# Shaping a nanobody against Helicobacter alpha-1,2-fucosyltransferase

The target is alpha-1,2-fucosyltransferase from Helicobacter: MLNSKESTFLHIRRGDYLEGNWELGITYYRRALKELLKRVENPSIFVFCVDKDFARSFDIGYPVKIVQSDYSLHYEDMILMMHCKNAIIANSTYSWWAAYLNSNPHKLIIAPSPWIHSIQGSDNIIPESWIKVRSQK

The starting nanobody, numbered sequentially rather than by an antibody scheme: ELQLVESGGGLVQAGGSLTVSCAASGFTFRFSMMHWSRQAPGKERELVATIITEEFIAYADTVKGRFTISRDNAKNTLYLQMNSLKPEDTAMYYCARASRDGDYADYWGQGTQVTVSG

A model of the two together, with the target as the first chain:
Amino acid sequence: MLNSKESTFLHIRRGDYLEGNWELGITYYRRALKELLKRVENPSIFVFCVDKDFARSFDIGYPVKIVQSDYSLHYEDMILMMHCKNAIIANSTYSWWAAYLNSNPHKLIIAPSPWIHSIQGSDNIIPESWIKVRSQK
Amino acid sequence: ELQLVESGGGLVQAGGSLTVSCAASGFTFRFSMMHWSRQAPGKERELVATIITEEFIAYADTVKGRFTISRDNAKNTLYLQMNSLKPEDTAMYYCARASRDGDYADYWGQGTQVTVSG
């Protein structure tokens, strides 16, 4: 993983279609992938998600490796994510911190915008140097 | 074991100021994104302010410039300083923790009532 070419973590937060939060899903990740591929040649993408079956349902049209870990996102997963060279994060505190604490000086971090649908200014959560990608349809 | 306990609510005159606080326990407070939300009678709960660090804070347009969210990680305490209060700020104010999997809250406090009279 860490020795892979342009290692990039991709965090998929658990979706619950009954909660009506599913619109962030595949379309955001496909847009984020497009932005990544504009800037990074042949990245190795590692998917982090507590629900591995749900993660397998996300076909972004590019090869990924689903990281095999316990069902919870805990300290060990965060260390792996922090040592990737780039990131595609969810609107999730967990992946936000993993990206923020990443020490790669050339890191490319792609984040969903808006961060919180009900607050128009919620993009203030997103550091200025990160690349914003539309999270809505 | 997880607890969020709000305090500091009360009655205040329009134009006045009030600070509410939230004592947190049972989780790693300093790495959690925290929200203040409010619910007026007959209305849905609305997100008012959110904070991940003192550098990364967002507000609803209705309170921007008047309210200040802050946190003290040493005391595991979240604050909301409310200035230039209006009668429409009257609501039950809730401390909430953002879900690790998303930006929606996965735990809520019991709330503290803020009443602004004209």

Every structure and every effect on binding described here comes from computation, not from experiment.

## The CDR loops and the target surface around W96 and W97

What happens when the binder takes the substitution F56L? In the starting design, our first baseline, this CDR2 phenylalanine rests against target W96, Y100, I125 and P127.

The variant is expected to be a much weaker binder and is set aside. It has no reliable predicted placement on the target. Leucine is still hydrophobic, but it may lack the reach to span this patch.

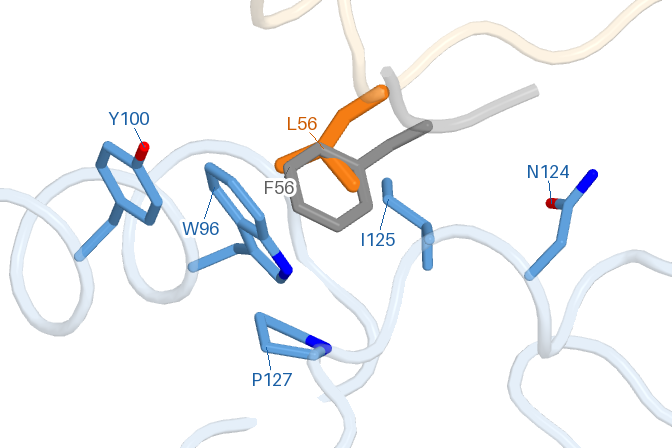
Binder substitution F56L, with the old side chain in gray, the new one in orange and target W96, Y100, N124, I125 and P127 in blue. Dashes in these pictures mark polar contacts in a single prediction; some don't hold up in repeat predictions, and the text doesn't count them.

How does the binder fare with R30Y and I52M together? R30 in CDR1 only grazes target W97, while I52 in CDR2 nestles among target T93, W96, W97 and I125.

A much weaker binder is expected, so the baseline stays. No trustworthy bound arrangement emerges. Flexible methionine may fit less snugly than branched isoleucine, though this round cannot separate the two substitutions.

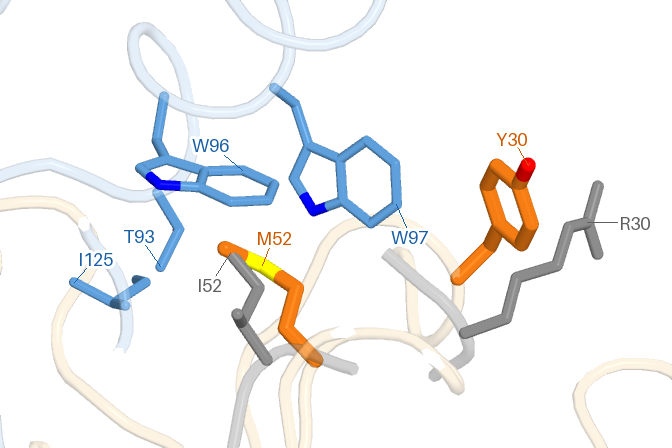
Binder substitutions I52M and R30Y, shown with target T93, W96, W97 and I125.

What does I52F do on its own? It puts an aromatic ring where the binder's isoleucine meets target T93, W96, W97 and I125.

This design is expected to be a much weaker binder than the baseline and is dropped. Its position on the target is uncertain. Phenylalanine often pairs well with tryptophan, but the space here may be shaped for a smaller, branched side chain.

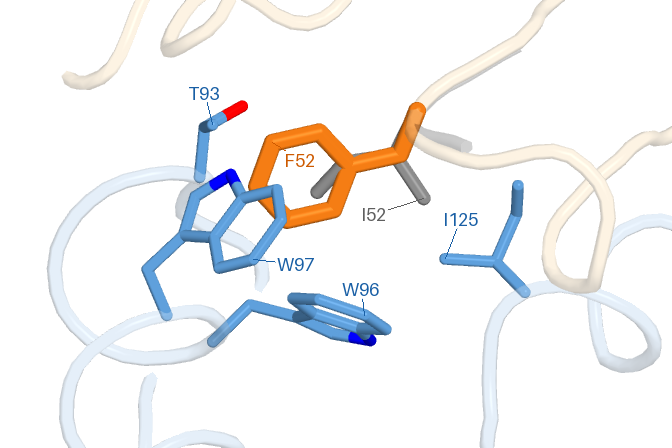
The I52F variant laid onto the earlier design's pose, beside target T93, W96, W97 and I125.

What follows from combining T50I with G102L? Binder T50 in CDR2 lies against target I116 and I125, and G102 in CDR3 brushes target R13, N91 and S92.

The pair is expected to make a weaker binder, and neither substitution is kept. The complex cannot be modelled with confidence. Both changes add bulk, so crowding is plausible at either site, and losing glycine could also restrict how CDR3 bends.

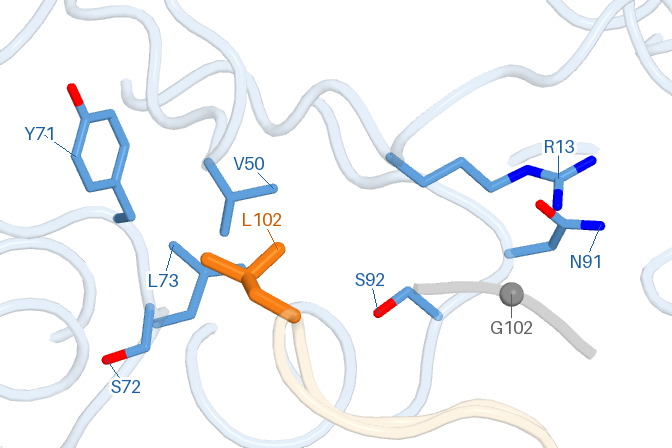
Binder G102L, with the variant laid onto the earlier design's pose, near target residues including R13, N91 and S92.

How does proline suit binder position 52? I52P replaces the isoleucine that contacts target T93, W96, W97 and I125.

The result is expected to be a much weaker binder, leaving the baseline unchanged. There is no dependable pose to inspect. Proline constrains the backbone and offers less hydrophobic surface. Taken with the methionine and phenylalanine rounds, this suggests that isoleucine's particular shape matters.

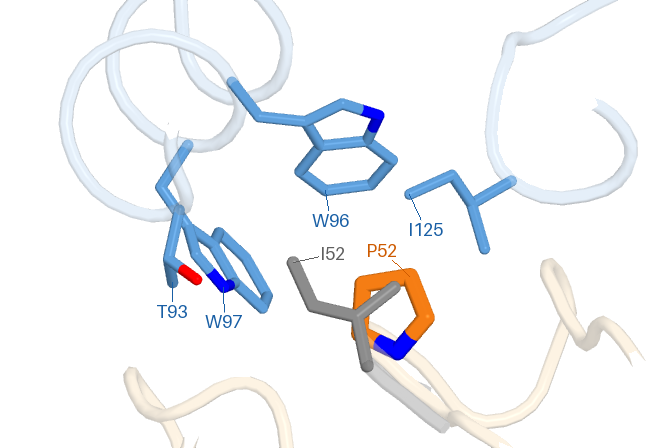
Binder I52P among target T93, W96, W97 and I125.

## CDR1, CDR2 and CDR3 near target S92, T93 and N124

What is the effect of S32A with D101E? Binder S32 in CDR1 lightly touches target T93, and D101 in CDR3 skims target R13, L73 and S92.

The variant is expected to be about as strong a binder as the baseline, which is retained. Binder A32 makes no consistent contact, while E101 reaches target V50. These conservative changes probably matter little because neither original side chain is closely engaged.

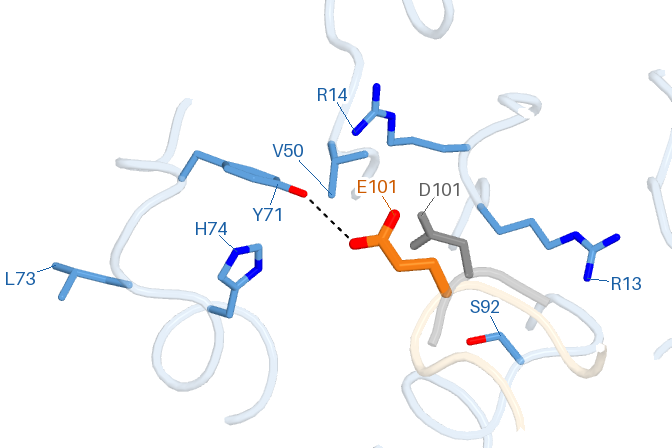
Binder D101E with nearby target residues, including R13, V50, L73 and S92.

What if the binder's CDR1 carries M33I? The baseline methionine sits against target T93 and W115.

A much weaker binder is expected, and methionine stays. The variant finds no convincing position on the target. Isoleucine branches close to the backbone, so it may be unable to follow the path of methionine's longer, slimmer chain.

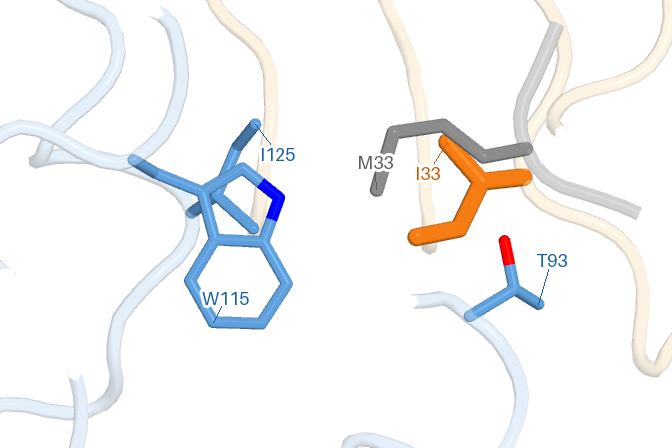
Binder M33I beside target T93, W115 and I125.

How does the binder respond to I57P? This CDR2 isoleucine makes only glancing contact with target N124 and I125.

The design is expected to be a weaker binder and is not adopted. Its bound structure is too uncertain to read. Because the old side chain touches so little, the cause may lie in the backbone, where proline removes an amide hydrogen and limits the available angles.

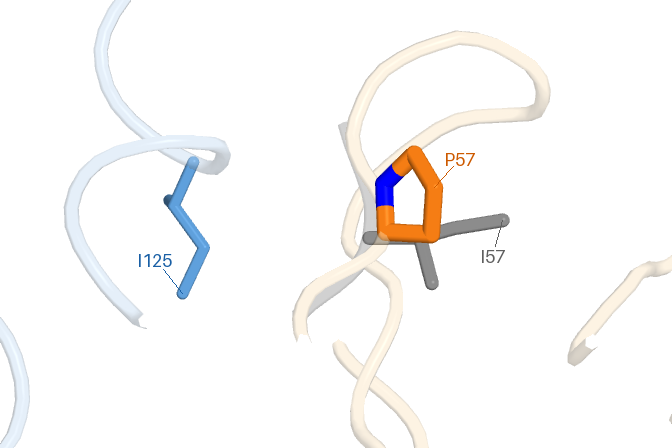
Binder I57P next to target I125.

What happens when M33I is joined by E55R? Binder M33 contacts target T93 and W115, while E55 in CDR2 just reaches target Y100.

Against the baseline, this is expected to be a weaker binder, so both substitutions are discarded. Again no reliable complex is predicted. The loss is smaller than with M33I alone, hinting that E55R offsets some of it, but there are no contacts to show how.

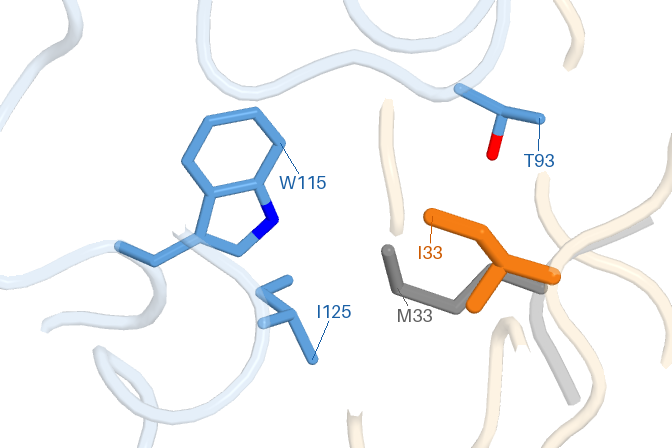
M33I in the doubly substituted binder, with target T93, W115 and I125.

## CDR2 beside target I116 and I125

What do T50L and E55W do together? Binder T50 leans on target I116 and I125, and E55 has a faint contact with target Y100.

The combination is expected to be a weaker binder and goes no further. The nanobody docks differently, with L50 now against target W97 and W55 lacking a steady partner. The shift suggests that the original arrangement cannot accommodate one or both larger side chains.

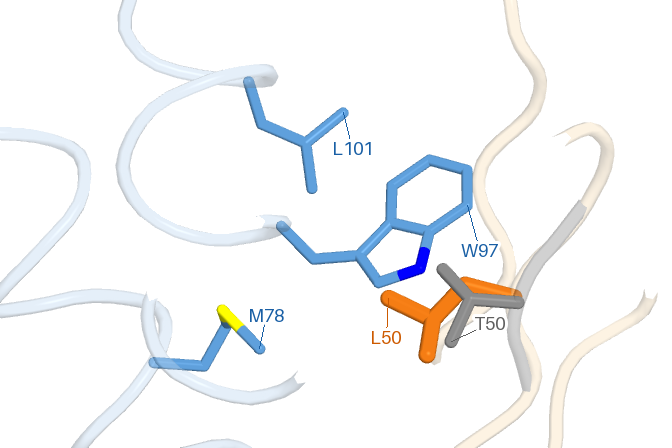
Binder T50L, with the old binder laid onto the new pose, near target M78, W97 and L101.

How about T50M paired with I57P? In the baseline, binder T50 meets target I116 and I125, while I57 grazes target N124 and I125.

A weaker binder is expected, and the baseline holds. Binder M50 contacts target I116, S122 and I125, and P57 brushes target N124. Elsewhere, binder T53 gains contact with target W96, while framework residue L47 loses target I116. I57P is unfavorable by itself and may account for the result, which methionine's wider contact does not reverse.

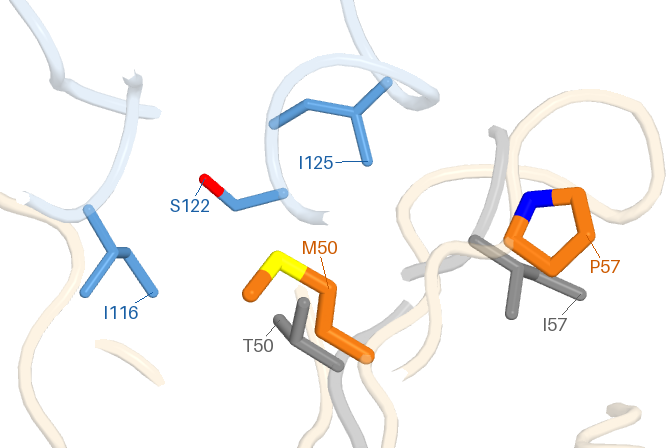
Binder T50M and I57P, shown with target I116, S122 and I125.

## The target's N124 to P127 stretch and its E19 to W22 loop

What comes of introducing two arginines, F56R and Y104R? Binder F56 covers target W96, Y100, I125 and P127, whereas Y104 in CDR3 has no lasting contact with the target.

This design is expected to be a stronger binder, and both substitutions enter the baseline. Binder R56 lies along target W96, I125 and P127 and hydrogen bonds to the backbone of target N124. Binder R104 forms a salt bridge with target E19, and binder T53 picks up target W96. Arginine's long hydrocarbon stem can plausibly stand in for much of the ring while its tip adds a polar bond. Neither substitution is tested alone, so the gain belongs to the pair.

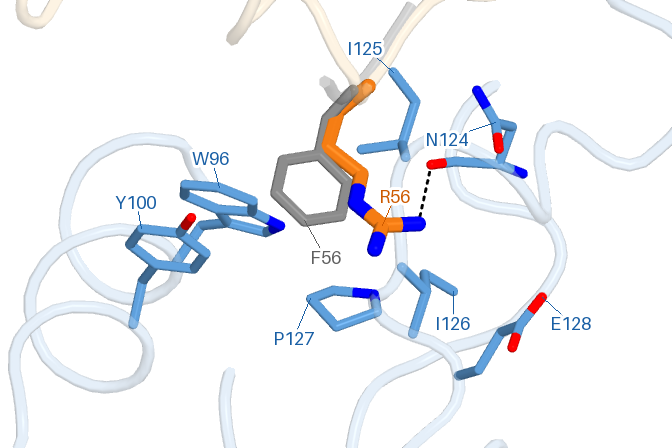
Binder F56R among target residues including W96, N124, I125, P127 and E128.

How does M33I behave in this new baseline? Here the binder's methionine rests on target I125.

The variant is expected to be a much weaker binder, so M33 remains. No credible bound pose is found. Seeing the same loss in both backgrounds supports the idea that this position needs a long, unbranched side chain.

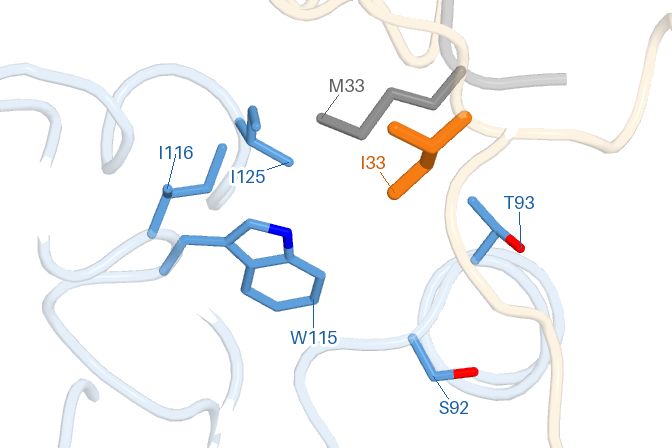
Binder M33I with target S92, T93, W115, I116 and I125.

What results from M33Y together with D103H? Binder M33 touches target I125, and D103 in CDR3 sits against target W22 and I116.

A much weaker binder is expected, and neither change is carried forward. Binder Y33 contacts target T93 and hydrogen bonds to target W115, while binder H103 both touches and hydrogen bonds to target N91. The new bonds may fail to repay the lost packing against nonpolar side chains, though either substitution could be responsible.

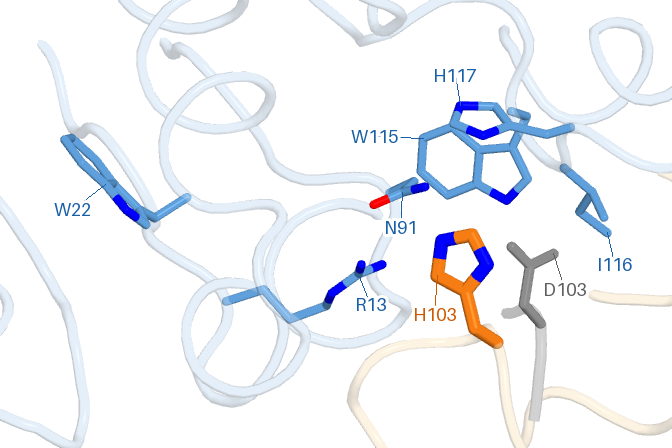
Binder D103H near target residues including W22, N91, W115 and I116.

What does tyrosine do at binder position 57? I57Y replaces a residue whose backbone, in the current baseline, hydrogen bonds to target N124.

The design is expected to be a stronger binder, and I57Y joins the two arginines in the baseline. Binder Y57 only skims target N124 and I125, and the backbone bond is no longer seen, so the contacts do not explain the gain. Tyrosine might support the local shape of CDR2 in a way that proline does not.

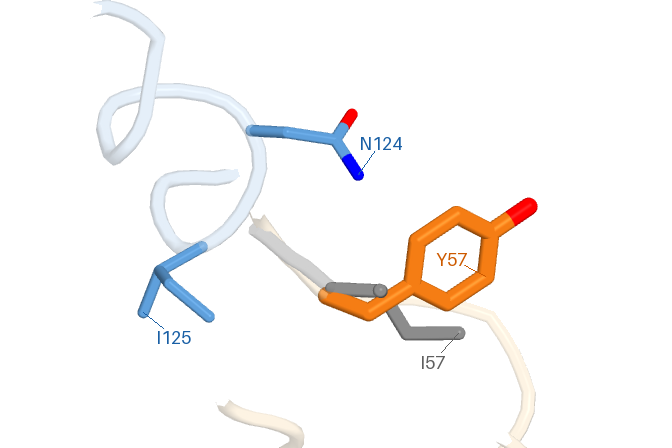
Binder I57Y beside target N124 and I125.

What happens when R56E reverses the charge at binder position 56? The baseline arginine hydrogen bonds to the backbone of target N124 and lies against target I125 and P127.

This variant is expected to be a much weaker binder, and arginine is kept. Binder E56 contacts target W96 and I125 but lacks the bond to N124. In CDR3, the backbone bonds from binder R100 to target S92 and from binder D101 to target R13 also disappear. Glutamate is shorter and cannot donate arginine's hydrogen bond, and nearby target E128 may repel it. The more distant losses suggest that the effect spreads across the interface.

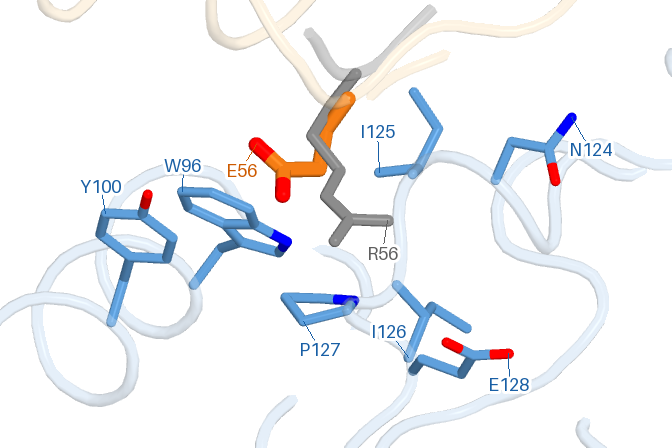
Binder R56E among target residues including W96, N124, I125, P127 and E128.

## The whole interface

The best design carries F56R, I57Y and Y104R. It is expected to be a much stronger binder than the starting nanobody, and its interface is predicted with confidence.

Its sequence is: ELQLVESGGGLVQAGGSLTVSCAASGFTFRFSMMHWSRQAPGKERELVATIITEERYAYADTVKGRFTISRDNAKNTLYLQMNSLKPEDTAMYYCARASRDGDRADYWGQGTQVTVSG

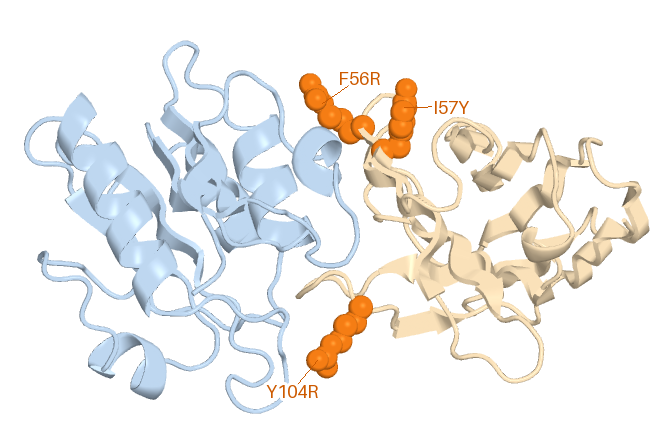
The whole final complex, with the target in pale blue, the binder in pale orange and the side chains changed by F56R, I57Y and Y104R as orange spheres.

The predictions favor a closely fitted, largely hydrophobic center. Binder F31, I52 and T53 cover the target's W96 and W97 patch, binder M33 and I52 meet target I125, and binder L47 and T50 meet target I116. Shape appears to count as much as hydrophobicity, with branched isoleucine preferred at position 52 and slender methionine at 33. Small threonine is the safest choice at 50, although larger residues are tried there only alongside other substitutions.

Around that center, the predictions favor arginines at binder positions 56 and 104, taken together. R56 combines packing on target I125 and P127 with a bond to the N124 backbone. In the final model, R104 bonds to the backbone of target E19 and rests on target W22. Tyrosine is preferred at binder position 57 for reasons that remain unclear. CDR3 adds backbone bonds from R100 and D101 to target S92, T93 and R13, while binder D103 lies against target W22 and I116.

On the binder, the predictions argue against leucine or glutamate at 56, proline at 52 or 57, reshaping M33 or I52, and giving up existing packing merely to gain hydrogen bonds.